# Shaping a Helical Minibinder Against a Flavobacterium DUF6565 Protein

The target was a DUF6565 domain-containing protein from Flavobacterium, and the sequence used may represent a single domain of it.

Target sequence: MAINVQKGQNKNLITKWICLLAIICFSSCQSFKKESFLNNLESFVNEVELRCENYKENDWTVADKKYNSFIEFKYPEFRSIMTAAEISKANILFGKYKALKVKARILNFKQGLNDMLEQATSFTNEIASDSTLNNK

Starting minibinder, 81 residues: SREALRAAVREFFDVKRESKRFLRELLGEDDDEDEGLPDEERIARRAARLIAKEPALARLRALFRRMIRALRRVRELAAQQ

The site ran along helical parts of the target, from A85 to N134. Small residues such as G95 and A99 lay among lysines near one end, I106, F109 and L113 occupied the middle, and F123 and I127 lay toward the other end. The binder met this surface with helices 1 and 2.

All structures and outcomes described here were computed, and none was confirmed by experiment. Each trial made substitutions in the best design so far, called the parent, and was judged against it.

## Around target A99 and along the neighboring helix surface

In trial 1, the L50Q variant of the binder gained a great deal of predicted affinity. On helix 2, leucine had rested against target A99 and K103, whereas glutamine touched only A99. Elsewhere, binder L27 reached target K110 and binder K53 reached target I106, while binder R2 lost a hydrogen bond to target N135. A polar side chain may have suited the lysine-rich surroundings better, although the contacts hardly explained so large a gain. L50Q was carried forward.

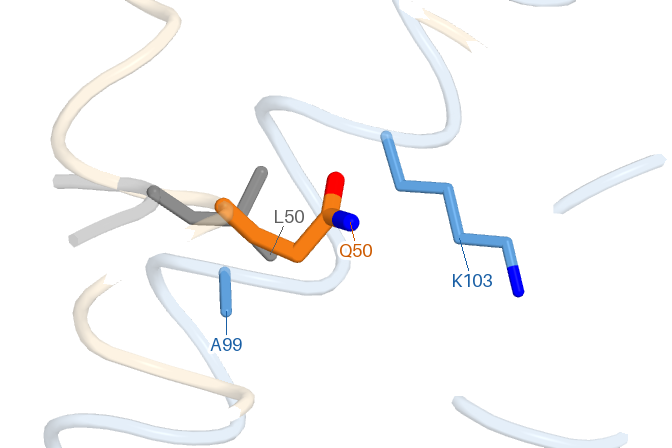
L50Q is shown with the old side chain in gray, the new one in orange, and target A99 and K103 in blue. These views use one predicted model apiece and draw its polar contacts as dashes; the text counts only contacts that most of the models share.

After L23Y+I51W in trial 2, the binder was predicted to hold the target far more loosely than the parent did. Binder L23, on helix 1, had lain against target K110, and I51, on helix 2, against target G95, K98 and A99. The variant could not be placed reliably on the target, so its contacts were unknown. Either aromatic ring might have been too bulky, and both were discarded.

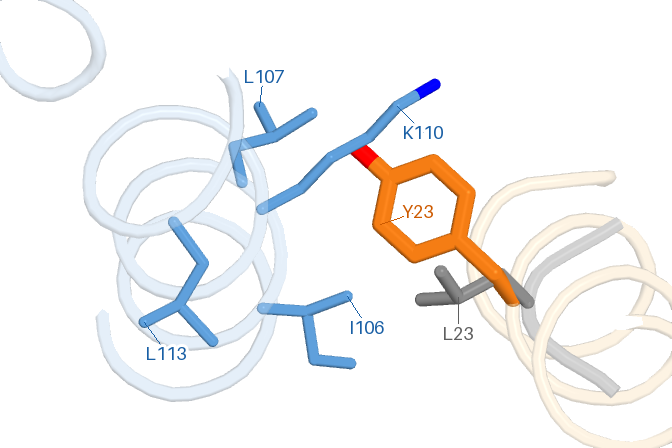
L23Y is shown with target I106, L107, K110 and L113.

Once A47N+F64E was introduced in trial 3, the design became a tighter binder in the model. Both positions lay on helix 2. Binder A47 had only grazed target G95, K96 and A99, but asparagine settled against them and formed a hydrogen bond to the backbone of target I92. At binder position 64, phenylalanine had covered target L113 and M116, whereas glutamate lay against F109. The new hydrogen bond was a plausible source of the gain, but this trial could not separate the substitutions. Both entered the parent.

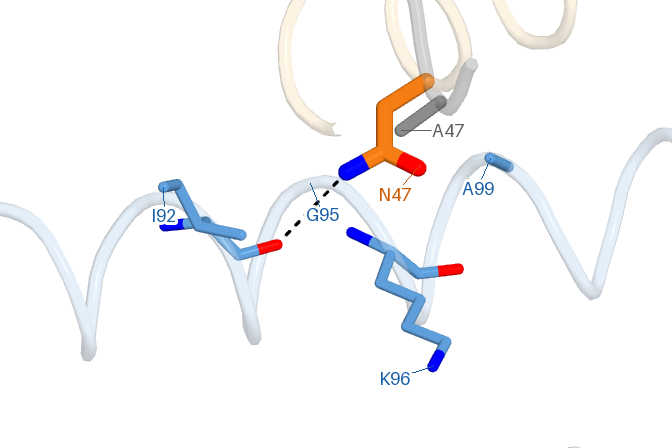
A47N is shown with target I92, G95, K96 and A99.

Trial 4 tested I43T, and the computed verdict was neutral. On helix 2, threonine made fuller contact with target I92 than isoleucine had, while binder F13 lost contact with target T121. The parent was retained.

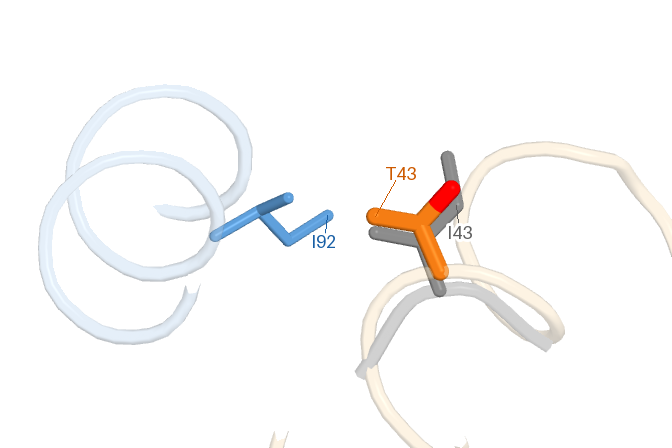
I43T is shown beside target I92.

In trial 5, the F12M+L57F variant roughly kept its predicted affinity. On helix 1, F12 had spanned target L117, A120, T121 and T124, of which methionine reached only A120. On helix 2, F57 kept leucine's contacts with target R105 and I106 and added V102 and F109. Packing gained in one place may have offset packing lost in the other. Neither substitution was adopted.

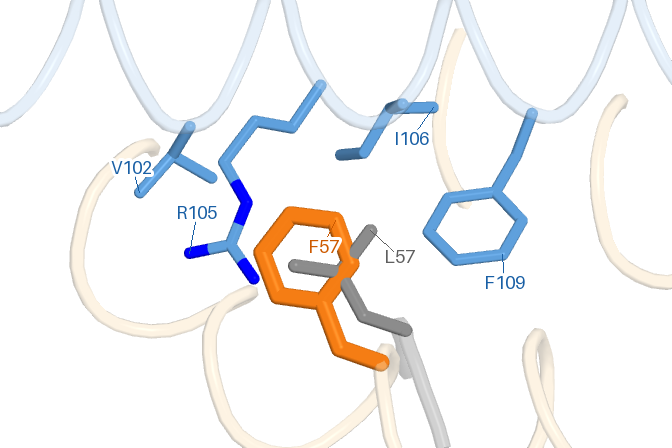
L57F is shown with target V102, R105, I106 and F109.

After I51V in trial 6, the binder was expected to hold on about as tightly as the parent. Valine, one carbon smaller, stayed against target K98 and A99 but no longer reached G95, suggesting that this contact was dispensable. The parent kept I51.

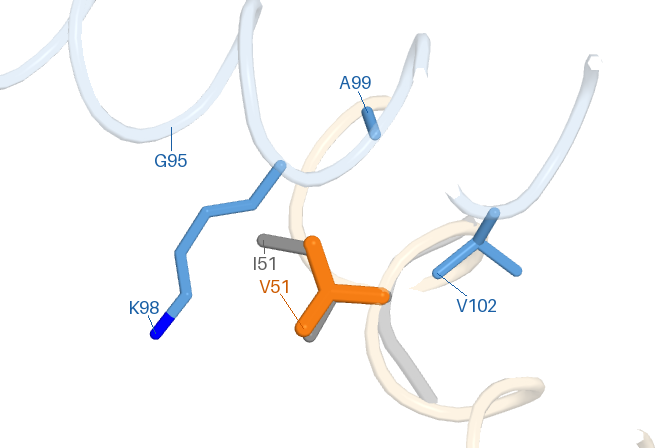
I51V is shown with target G95, K98, A99 and V102.

## The patches around target F123 and F109

With R75L in trial 7, the modelled binder became neither tighter nor weaker. Arginine and leucine, late in helix 2, both leaned on target F123. The arginine probably did so through its hydrocarbon stem, which leucine could mimic. R75 stayed in the parent.

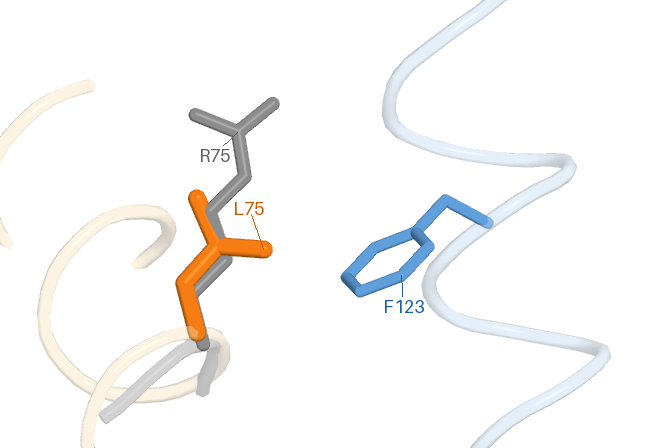
R75L is shown beside target F123.

Trial 8 examined R6L+K53Y, and the verdict was a large predicted loss. Binder R6, on helix 1, had brushed target L133 and N134, and K53, on helix 2, had rested on target I106. No dependable bound arrangement emerged, so contacts could not explain the loss. Both substitutions removed a positive charge, but neither could be blamed individually, and the pair was rejected.

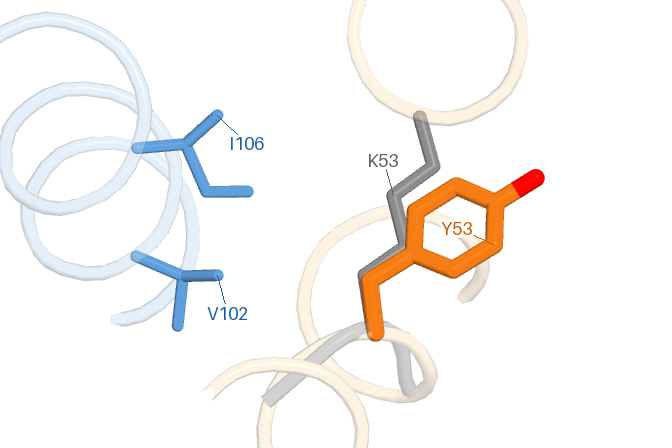
K53Y is shown with target V102 and I106.

The L5F+L60E variant of trial 9 retained about the parent's computed affinity. On helix 1, L5 had touched target I127 and L133, whereas phenylalanine found no lasting partner. On helix 2, E60 preserved leucine's contact with target F109 and added a salt bridge to R105. Helix 1 also gained contacts with target F109 and L113 but lost others with T121 and T124. These changes may have cancelled out, and the parent stood.

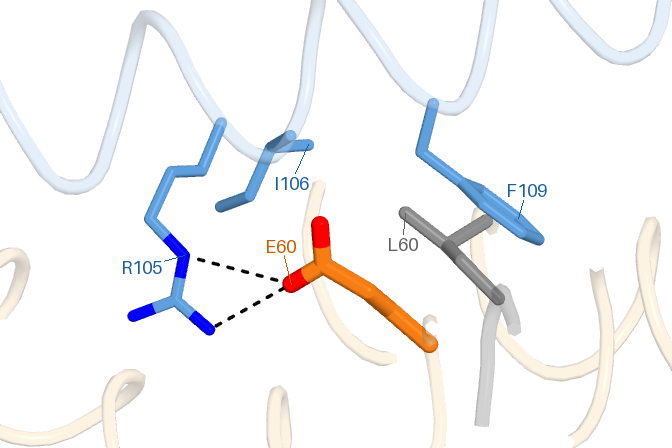
L60E is shown with target R105, I106 and F109.

After V74T in trial 10, the binder's predicted grip was much the same as the parent's. Valine, on helix 2, had only skimmed target F123, T124 and I127, and the similarly shaped threonine skimmed F123 and I127. So marginal a contact apparently tolerated a hydroxyl group. The substitution was not kept.

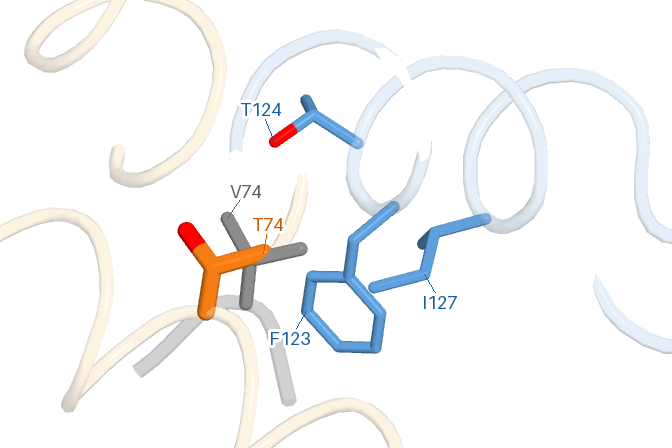
V74T is shown with target F123, T124 and I127.

Once L60I was introduced in trial 11, modelled binding became neither stronger nor weaker. Isoleucine maintained the contact with target F109 and also reached I106, but binder L57 lost its own contact with I106, and binder K16 lost a hydrogen bond to target T121. The isomer seemed merely to redistribute contacts, and L60 remained.

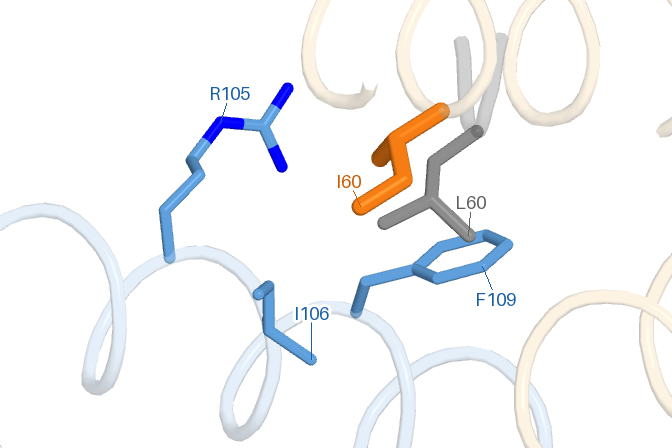
L60I is shown with target R105, I106 and F109.

## The stretch from target G95 to K110

Trial 12 tested L26W+L27M, and the computed verdict was a loss. On helix 1, L26 had lightly touched target I106, while tryptophan made no persistent contact. Binder L27 had fitted against target I106, L107 and K110, but methionine met only I106. The branched leucines probably fitted this patch better, though their separate contributions were unresolved. Both leucines were retained.

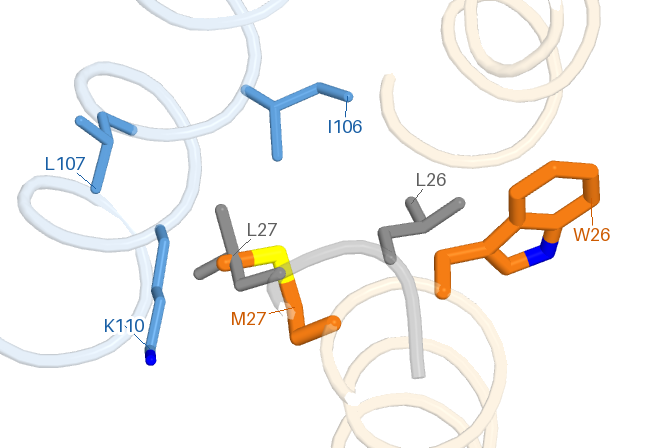
L26W+L27M is shown with target I106, L107 and K110.

In trial 13, the I51V+L57Q variant lost predicted affinity. Valine again gave up target G95, while glutamine kept target R105 but lost I106, which binder L60 now touched. Because I51V alone had been neutral in the same parent, L57Q was the likelier cause. Together with the phenylalanine tolerated in trial 5, this suggested a preference for a hydrophobic side chain at binder position 57. The variant was dropped.

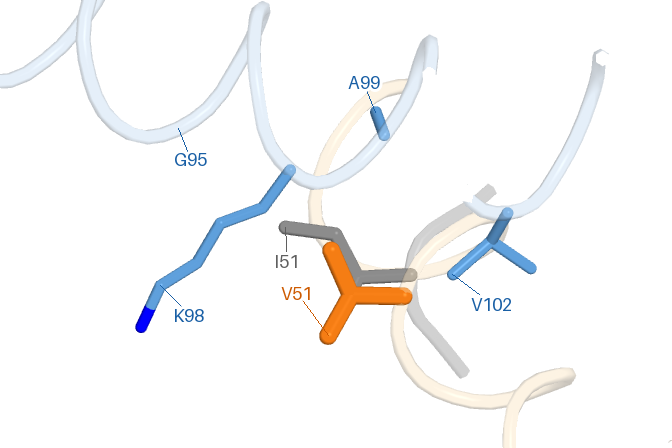
I51V is shown among target G95, K98, A99 and V102.

After Q50L+I51A in trial 14, the binder was predicted to hold on more loosely than the parent. In this parent, Q50 touched target A99 and K103, whereas leucine touched only A99. Alanine at binder position 51 kept target K98 but fell short of G95 and A99. Reversing the first trial's substitution and shrinking its neighbor could each have contributed, and neither was carried forward.

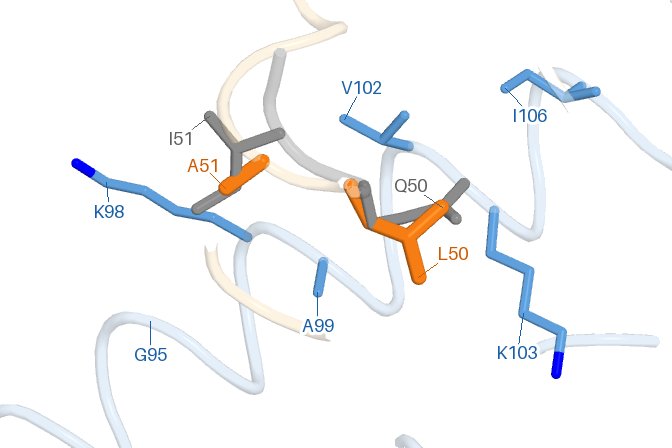
Q50L+I51A is shown with target G95, K98, A99, V102, K103 and I106.

## The stretch from target F109 to I127

With K16R in trial 15, the design was computed to be neither a tighter nor a weaker binder. On helix 1, arginine reproduced lysine's contact with target L117 and its hydrogen bond to T121, as befitted another long, basic side chain. K16 was retained.

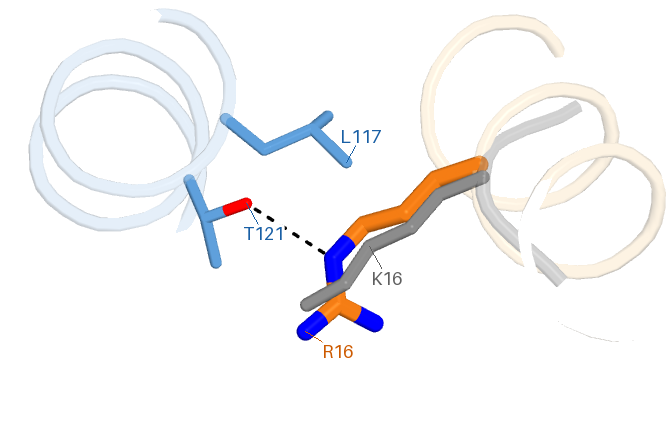
K16R is shown with target L117 and T121.

Trial 16 examined K20E+A78V, and the verdict was a predicted gain. Binder position 20, on helix 1, exchanged a glancing contact with target L117 for one with L113. Near the end of helix 2, valine kept alanine's contact with target I127 and added F123. Helix 1 contacts shifted toward target F109, L113 and M116 and away from T121 and T124. Fuller hydrophobic packing by valine was a reasonable explanation, but the charge reversal might also have helped against this lysine-rich target. Both substitutions joined the parent.

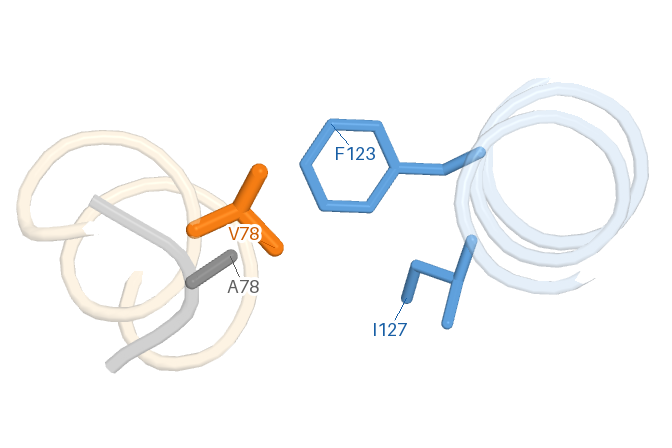
A78V is shown with target F123 and I127, with the old binder laid onto the new pose.

The I68S variant of trial 17 essentially kept its expected affinity. On helix 2, isoleucine and serine alike only grazed target M116, so there was probably little packing to lose. The parent kept I68.

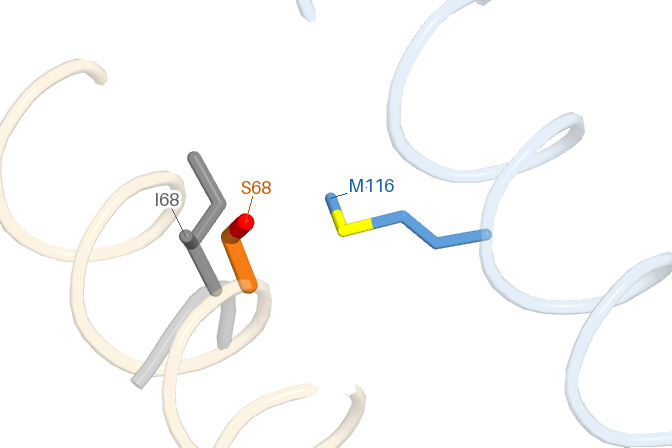
I68S is shown beside target M116.

After R2Y+L23Y in trial 18, the modelled binder held the target far more loosely than the parent did. At the start of helix 1, position 2 traded a faint contact with target N134 for one with L133. Binder L23 had touched target F109 and K110; tyrosine added I106 and L113 and formed hydrogen bonds to the backbone of F109 and K110. However, binder F12, K16 and S19 lost the contacts gained in trial 16, hinting that the ring had displaced helix 1. Both variants containing L23Y had fared very poorly, although it was never tested alone. The pair was rejected.

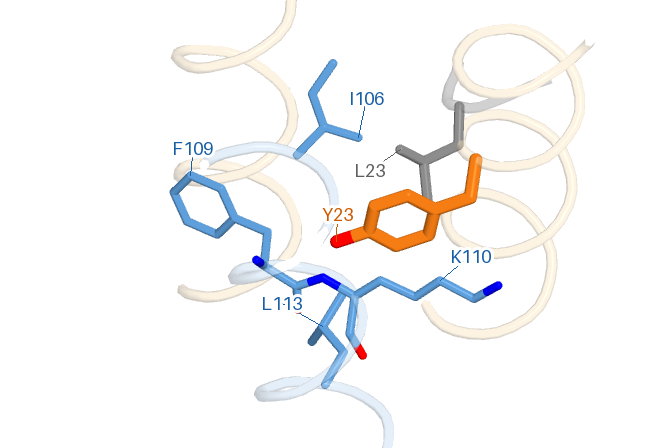
L23Y is shown with target I106, F109, K110 and L113.

Once E64F+I68S was introduced in trial 19, predicted binding became neither tighter nor weaker. Phenylalanine kept glutamate's contact with target F109 and added G112 and M116, while serine again only brushed M116. Binder E54 gained a salt bridge to target R105, but binder K16, M67 and L71 lost some packing. Since I68S alone was neutral, restoring F64 appeared to matter little, which pointed indirectly to A47N as the source of the gain in trial 3. The parent was unchanged.

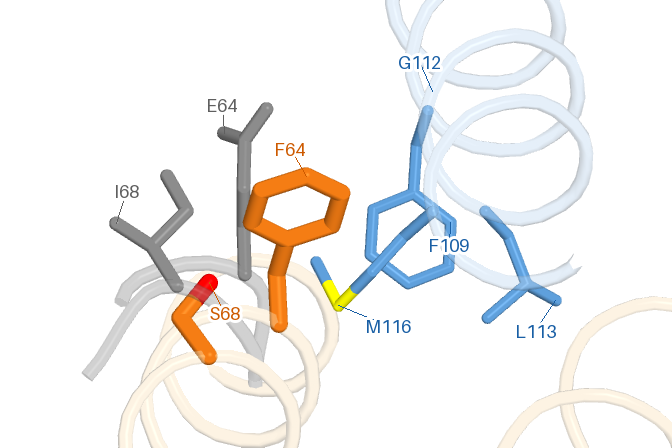
E64F+I68S is shown with target F109, G112, L113 and M116.

## The whole interface

The best design was that of trial 16, which carried K20E+A47N+L50Q+F64E+A78V. Its interface was modelled with confidence, and it was predicted to bind far better than the starting design.

Final sequence: SREALRAAVREFFDVKRESERFLRELLGEDDDEDEGLPDEERIARRNARQIAKEPALARLRALERRMIRALRRVRELVAQQ

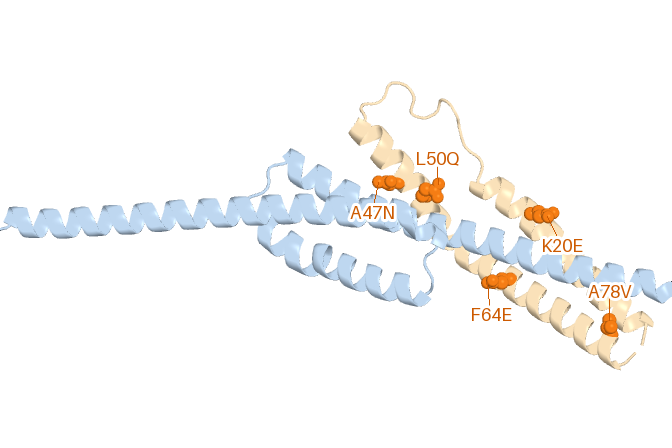
The final complex is shown with the target in pale blue, the binder in pale orange, and the side chains that differ from the start as orange spheres.

Near target I92 to A99, the predictions favored amide side chains on the binder: most clearly glutamine at 50, and probably asparagine at 47, with isoleucine or valine at 51. Around target I106 and F109, they favored keeping leucines at binder positions 23, 26 and 27 and a hydrophobic residue at 57. Binder F12, M67 and L71 covered the surface around target M116 and A120, although the latter two were never varied. Valine at binder position 78, against target F123 and I127, was favored in combination with glutamate at 20.

Binder positions 16, 43, 60, 64, 68, 74 and 75 tolerated the alternatives tried. The predictions argued against a polar residue at 57, against Q50L+I51A, and against the pairs that put large aromatic rings at 23, 26, 51 or 53, even where a ring added contacts.